A lone histidine sat among the leucines, valine and prolines of the binding site, on a strand just beyond a proline-rich loop. That surface belonged to our target, a DUF3305 domain-containing protein from Pseudomonadota. All the structures and binding outcomes that follow were computed, not measured.

The target had this sequence: MQHPSFTAAVLMQWTRLNDRWQSEKWEAVGVTGDEGAPPPPTLPGPVLLHQDHASARWLHPGYALTLYRDEAEGYYLNLSAPQPFVFVTWRLEDGMARPTSLTLSYNEAARMMDAGEQVDGVPMPEPWRASLAAFVALHYRPETKRNRARPPSFKGARRDEP

The starting minibinder, 85 residues long, had this one: NEEEGGVTLEDLENALEQLAERFAEYDYELEVDRDGNDVVVTLIKYDDEPIDESVIALLRPVLSYFAENIPGLQVRMRLRKRRRR

The two are predicted to dock like this:
Amino acid sequence: MQHPSFTAAVLMQWTRLNDRWQSEKWEAVGVTGDEGAPPPPTLPGPVLLHQDHASARWLHPGYALTLYRDEAEGYYLNLSAPQPFVFVTWRLEDGMARPTSLTLSYNEAARMMDAGEQVDGVPMPEPWRASLAAFVALHYRPETKRNRARPPSFKGARRDEP
Amino acid sequence: NEEEGGVTLEDLENALEQLAERFAEYDYELEVDRDGNDVVVTLIKYDDEPIDESVIALLRPVLSYFAENIPGLQVRMRLRKRRRR
């Protein structure tokens, strides 16, 4: 069975700050995309959508996001929040914040943050929410209580094939 | 955010110019017809193959961004095939 996938574009915001120890701020502020469309393999980098002296907005197209069964708990936790998010990991490269990966898993986002990555949550598109809910309904199995001494590492269940 | 309220038709034209240059490398052309706040963007392919959905999916977020951020803007996308020469 093929897992659901999404082709996404990420909206990144640059803001000039009037602050002695931080002169600028980068953040992800939005995500759009289509379920099932493959990412274009050869399209160019970001598109500048707006710029003035205090801010800029960049659209970064061509990101793929695939659902994996071993992240189903993280998807469930995300859907349980009042506002489900898409979690965008990004890095500063050559003076520009560039998205590096997207996930719908709260647990994956938490692991990325623990590893020191820059992670921003942006509102999840409504069509993605429906697809994610169906995936969770099919694949989420609560862990057995017998094996919970502390947050488990699902060695046999994690990062297996999607 | 006050910077978001400053999005202009010039920003739209600059974004479309960026896309037009990039799409030309793959034998796509963008034509833009503007009459005030009515903008029609035509994506043109120069072969007999269907226009790739992935290219449409890239152009659509750009147009949607401007439609949402410029009050009164009416943006439409059209798809065309054209013979070369």

From the binder's first helix, D11 hydrogen-bonded to that histidine, target H50, while Q18, R22 and Y26 bonded to the target's backbone along the strand and loop. The second helix offered mostly nonpolar contacts, with binder Y65 and F66 against target L49. This design was our first baseline.

The binder bearing Q18→H, in the first helix, was predicted to stick far worse than the baseline. Glutamine had lain against target V47 and L48 and hydrogen-bonded to the L48 backbone. Histidine kept no lasting contact, perhaps because its rigid ring could not settle along the strand as a flexible chain could.

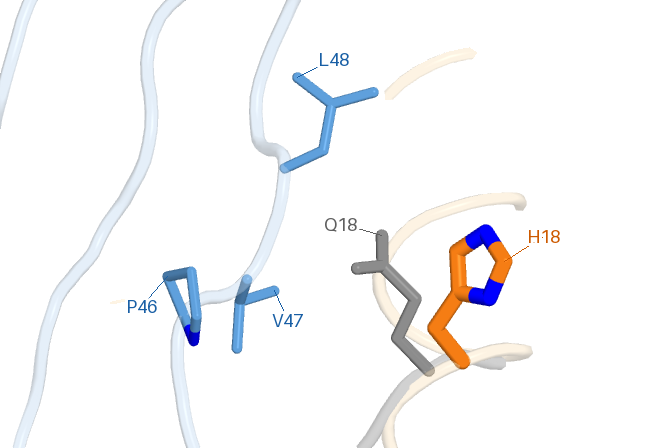
Binder Q18→H beside target P46, V47 and L48, with the old side chain gray, the new one orange and the target's residues blue. Each close-up shows one of several predicted models, with close polar atoms joined by dashes; the text follows the consensus of the predictions, so the two can differ.

Together, E4→D, D11→Q and L58→E left us a much weaker binder in the prediction. Binder D11 had bonded to target H50, and binder L58 had rested on target L43 and P61, but this candidate could not be placed reliably. A charge on that nonpolar patch was one plausible cause.

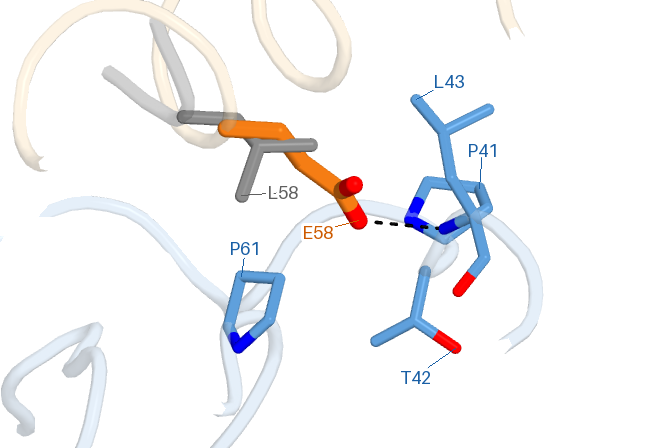
Binder L58→E with target P41, T42, L43 and P61.

The set N1→A, A15→W and F66→L underperformed the baseline by a wide computed margin. Binder A15 had only grazed target V47, L48 and L49, while binder F66 had leaned on L49. The pose changed, and none of the new residues held a contact. Tryptophan may have been too large for the alanine's space.

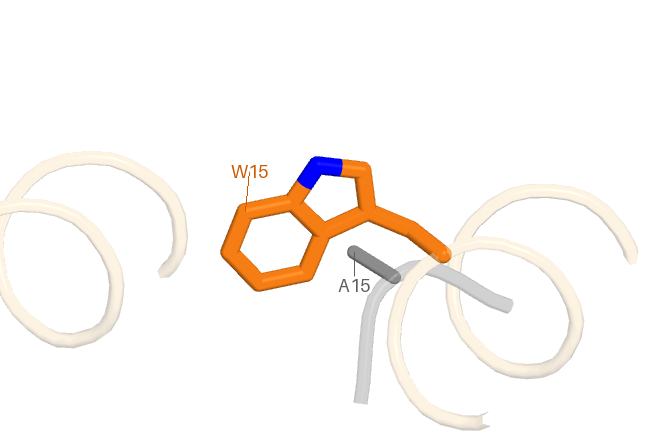
Binder A15→W, with the old binder laid onto the new pose and no target residue near enough to draw.

The complex carrying R22→M, Y26→S and Y65→L was expected to be far looser than the baseline's. Methionine stayed against the target's loop but could not replace arginine's hydrogen bonds to the G45 and P46 backbone. Serine lost tyrosine's hold on target T42 and L43. As the pose shifted, binder position 65 traded target L49 and R57 for T32 and L59. Any of these losses could have mattered.

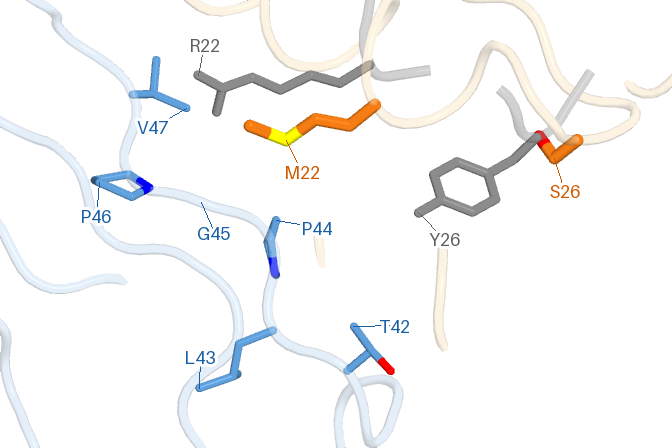
Binder R22→M and Y26→S along target residues T42 through V47.

With Q18→L, Y65→V and F66→N introduced, predicted affinity fell steeply. The original residues had covered target V47, L48, L49 and R57, and no trustworthy pose emerged for their replacements. Removing a backbone hydrogen bond and both aromatic rings probably left too little to hold the strand.

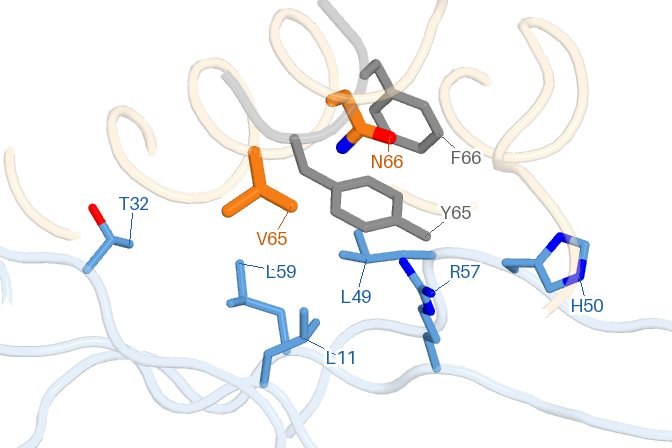
Binder Y65→V and F66→N with target L11, T32, L49, H50, R57 and L59.

Next came A15→Y, R22→M and F66→M, and modelled binding worsened greatly. With no dependable pose, only the old contacts offered clues. Tyrosine may have crowded the target strand, while the methionines gave up arginine's bonds to the target loop and the ring against target L49.

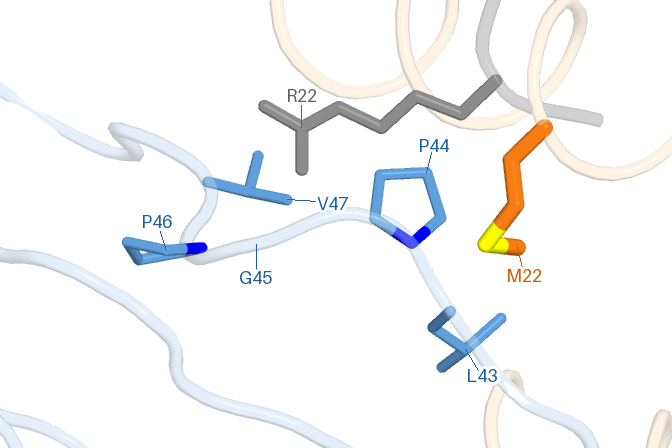
Binder R22→M beside target L43, P44, G45, P46 and V47.

The candidate bearing Q18→Y, Y26→R and V62→M was computed to hold the target far less well than the baseline. Binder Q18 and Y26 had bonded to the backbone of target L48 and T42, and binder V62 had just brushed target L49 and L59. The new arrangement was too uncertain to tell us which substitution hurt.

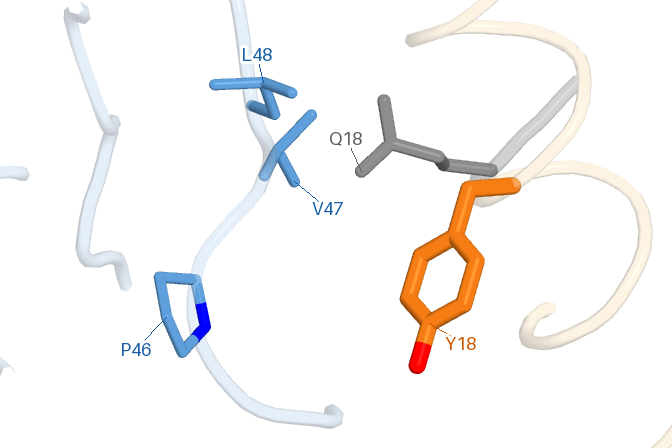
Binder Q18→Y, laid onto the earlier design's pose, with target P46, V47 and L48.

On its own, E4→D left an about equally good binder, by prediction. In the binder's opening loop, glutamate had made no stable contact, and aspartate merely skimmed target D52. The starting design remained the baseline, and the earlier loss involving this substitution now pointed toward D11→Q, L58→E or both.

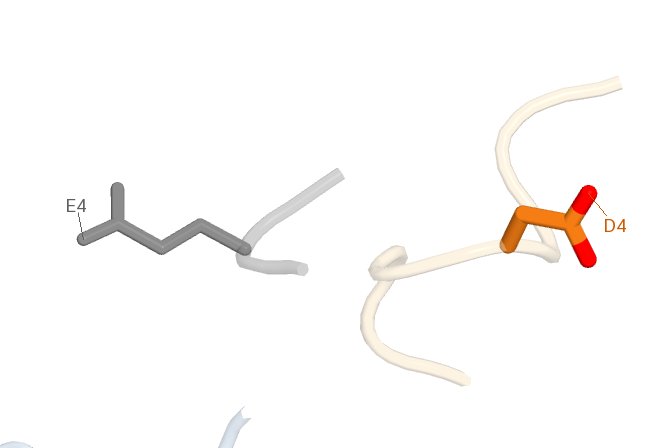
Binder E4→D, with the old binder laid onto the new pose and no target residue within drawing range.

The substitution F66→H, in the second helix, outperformed the baseline in predicted binding. Phenylalanine had simply rested against target L49. Histidine kept that contact and added a hydrogen bond to the same residue's backbone, and binder V62 also settled onto L49. A strand's backbone can offer polar partners right beside a greasy side chain, and a ring containing nitrogen apparently served both. This candidate became the baseline.

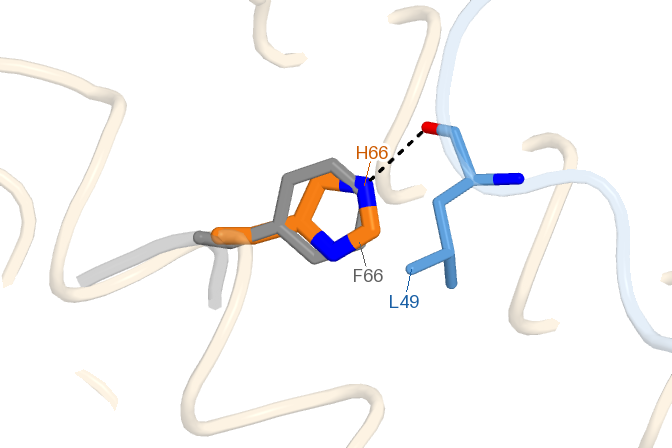
Binder F66→H beside target L49.

With Q18→M, E53→V and S54→L, the modelled complex was likely much looser than that new baseline. Methionine lay against target V47 and L48 without glutamine's hydrogen bond. The pose shifted, and the contact with target P40 passed from binder position 54 to the valine at 53. No single substitution could be blamed.

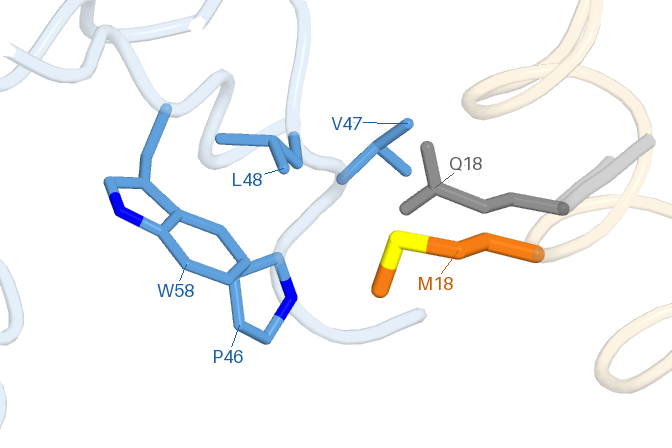
Binder Q18→M with target P46, V47, L48 and W58.

Once Q18→Y, F23→L and S54→L were introduced, computed affinity dropped sharply. Tyrosine touched target V47 but lost glutamine's grip on L48, and the leucines at binder 23 and 54 met target P44 and P39. Meanwhile, binder R22 lost its bonds to the backbone of target G45 and P46. The new nonpolar contacts seemed a poor exchange for those polar ones.

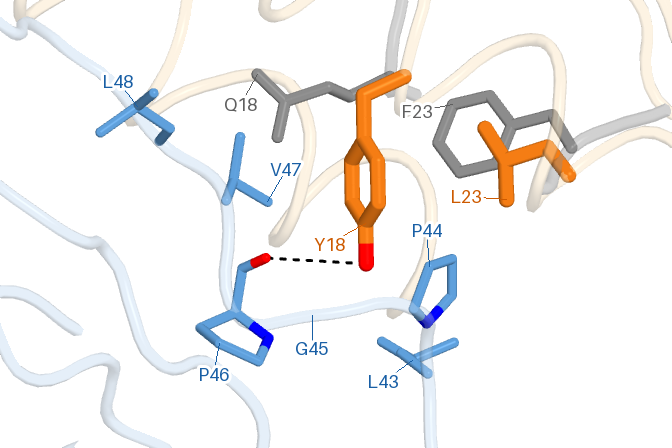
Binder Q18→Y and F23→L along target residues L43 through L48.

For E4→P, R22→K and S54→W, the predicted consequence was improved binding. Proline, like the glutamate before it, made no persistent contact. Lysine kept backbone bonds to target P44 and P46, lost the one to G45, and laid its chain against P44 and V47. Where serine had met only target P40, tryptophan spread across P39, P40 and P41. Aromatic faces pair well with proline rings, which may have helped, though the credit could not be divided. All three substitutions were carried forward.

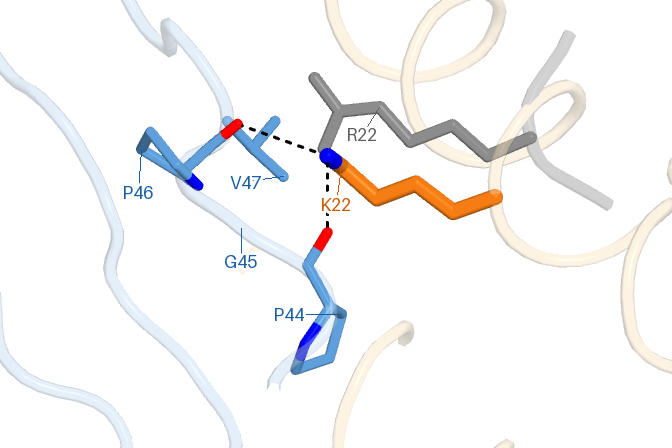
Binder R22→K with target P44, G45, P46 and V47.

The binder bearing G6→V was expected to stick about as well as the baseline. Glycine, in the opening loop, had grazed target H50, and valine only grazed H50 and D52. The extra bulk seemed to find little to hold, and the baseline stayed as it was.

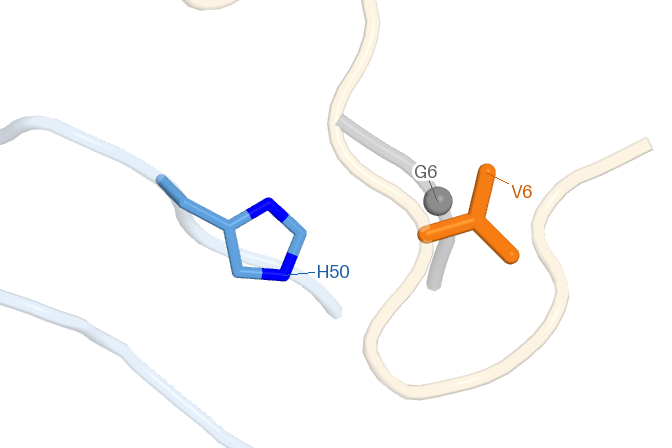
Binder G6→V near target H50.

Combining G6→V with E53→A and P61→A left a stronger predicted binder. Valine again made only glancing contact, and binder A53 came just within reach of target P38. Binder P61 had pressed on target T32 and L59, which alanine scarcely met, and binder R60 lost its salt bridge to target D34. Although binder W54 gained target P44, the contacts did not really explain the improvement. Replacing a proline within the second helix may have steadied it. All three substitutions entered the baseline.

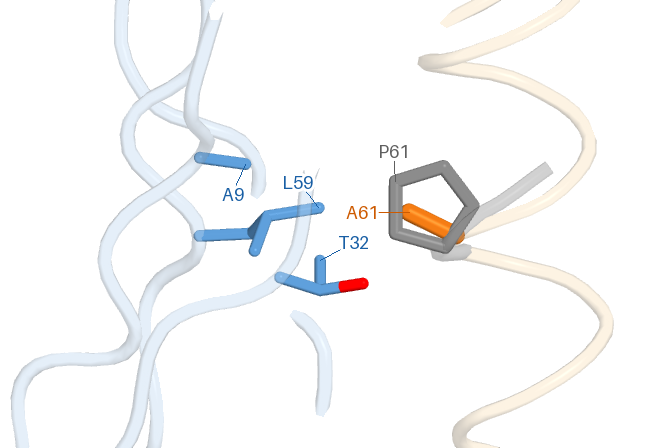
Binder P61→A with target A9, T32 and L59.

Against this baseline, the set D11→Y, W54→Y and Y65→F fell far short in modelled binding. Binder Y11 exchanged aspartate's hydrogen bond to target H50 for one to the Q51 backbone. Binder position 54 left target P40 and P44 for T7, A8, P61 and G62, while binder F65 kept target L49 and R57 but lost L11. The first helix also shed contacts with target P46, V47 and L48, so the new interactions may have come at the expense of better ones.

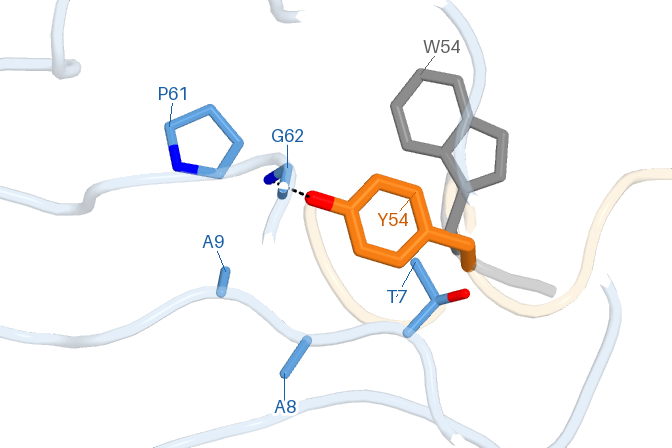
Binder W54→Y, with the old binder laid onto the new pose, beside target T7, A8, A9, P61 and G62.

The complex formed with E2→R, Q18→L and L58→M was predicted to be far looser than the baseline's. Binder position 2 stayed at the fringe, and methionine kept target P61 while adding P44. Leucine at binder 18, however, hardly reached target L48, giving up both glutamine's packing and its hydrogen bond. That made it the likeliest cause, though it was not tested alone.

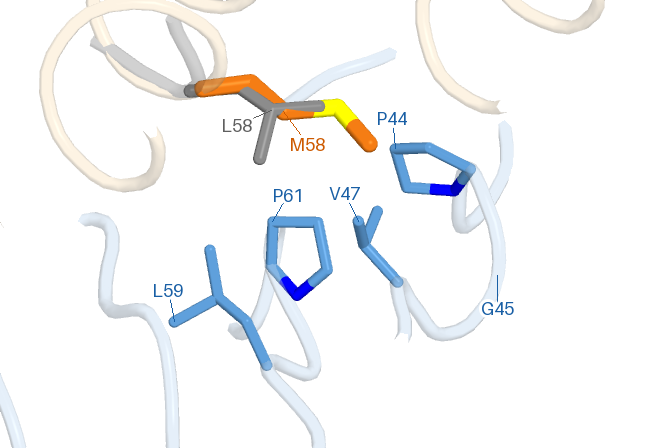
Binder L58→M with target P44, G45, V47, L59 and P61.

With V7→P, Q18→M and Y65→W introduced, expected affinity held roughly steady. Proline kept valine's contact with target H50, and tryptophan stayed on target L49 and R57 while swapping L11 for H50. Methionine preserved the packing on target V47 and L48 without the backbone bond. That bond thus appeared dispensable here, unless the other substitutions made up for it. The baseline was unchanged.

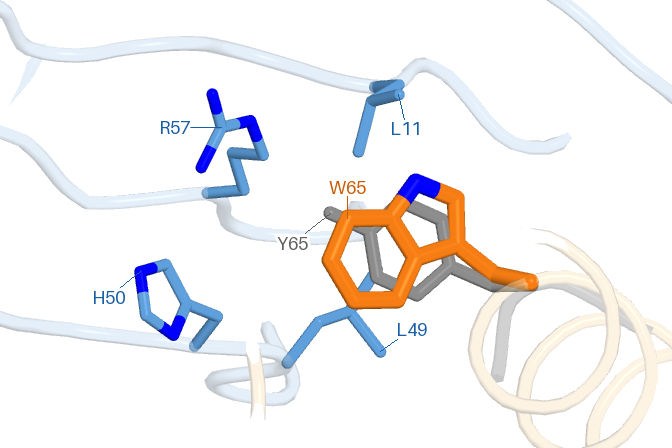
Binder Y65→W with target L11, L49, H50 and R57.

Then came A15→L, in the first helix, and computed binding became far worse. Leucine pressed against target V47 and L49, where alanine had only skimmed the strand. Despite some gains elsewhere, binder D11 lost its hold on target H50, and binder Q18 lost target V47. The larger side chain probably wedged its neighbours away from their partners.

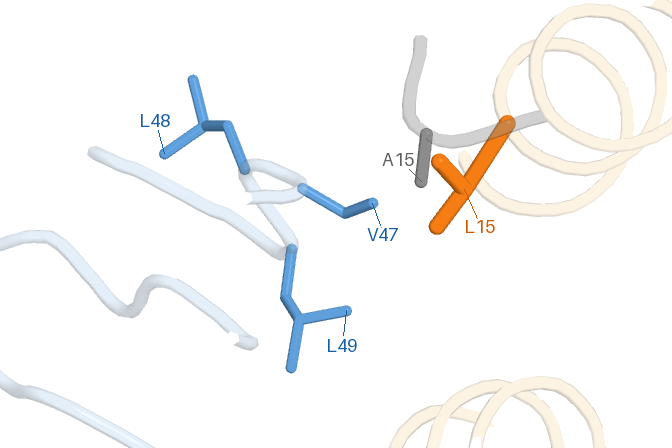
Binder A15→L against target V47, L48 and L49.

The best design overall therefore carried E4→P, G6→V, R22→K, E53→A, S54→W, P61→A and F66→H. It was predicted to bind far better than the start, with a confidently modelled interface.

Its sequence was: NEEPGVVTLEDLENALEQLAEKFAEYDYELEVDRDGNDVVVTLIKYDDEPIDAWVIALLRAVLSYHAENIPGLQVRMRLRKRRRR

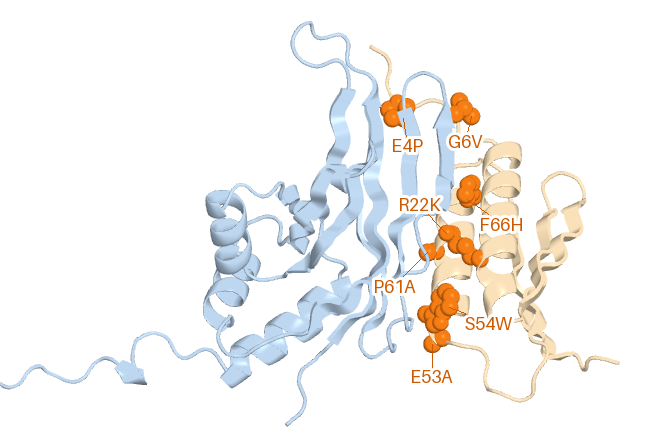
The whole final complex, with the target pale blue, the binder pale orange and the side chains that differ from the start as orange spheres.

So what did this target want? The predictions favored side chains that lay against its stretch from P44 to H50 while also hydrogen-bonding to it. The clearest case was histidine at binder 66, meeting both the side chain and the backbone of target L49. Binder D11 held target H50, and lysine at binder 22 reached the loop's backbone. Binder 18 suited a flexible, unbranched chain across target V47 and L48, preferably glutamine, with methionine tolerated in one combination.

Around these, the favored designs placed tryptophan at binder 54 against the target's prolines and a large aromatic at binder 65 against target L49 and R57, with nonpolar support from binder 7, 19, 58 and 62. Alanines at binder 53 and 61 were favored too, although they, like K22 and W54, were judged only in combination.

The predictions argued most directly against bulk at binder 15 and histidine at binder 18. More tentatively, they disfavored leucine or tyrosine at 18, a charge at 58, smaller aliphatic residues at 65, and giving up the hydrogen bonds from 22. A new contact was seldom favored when it displaced those already holding the target's strand and loop.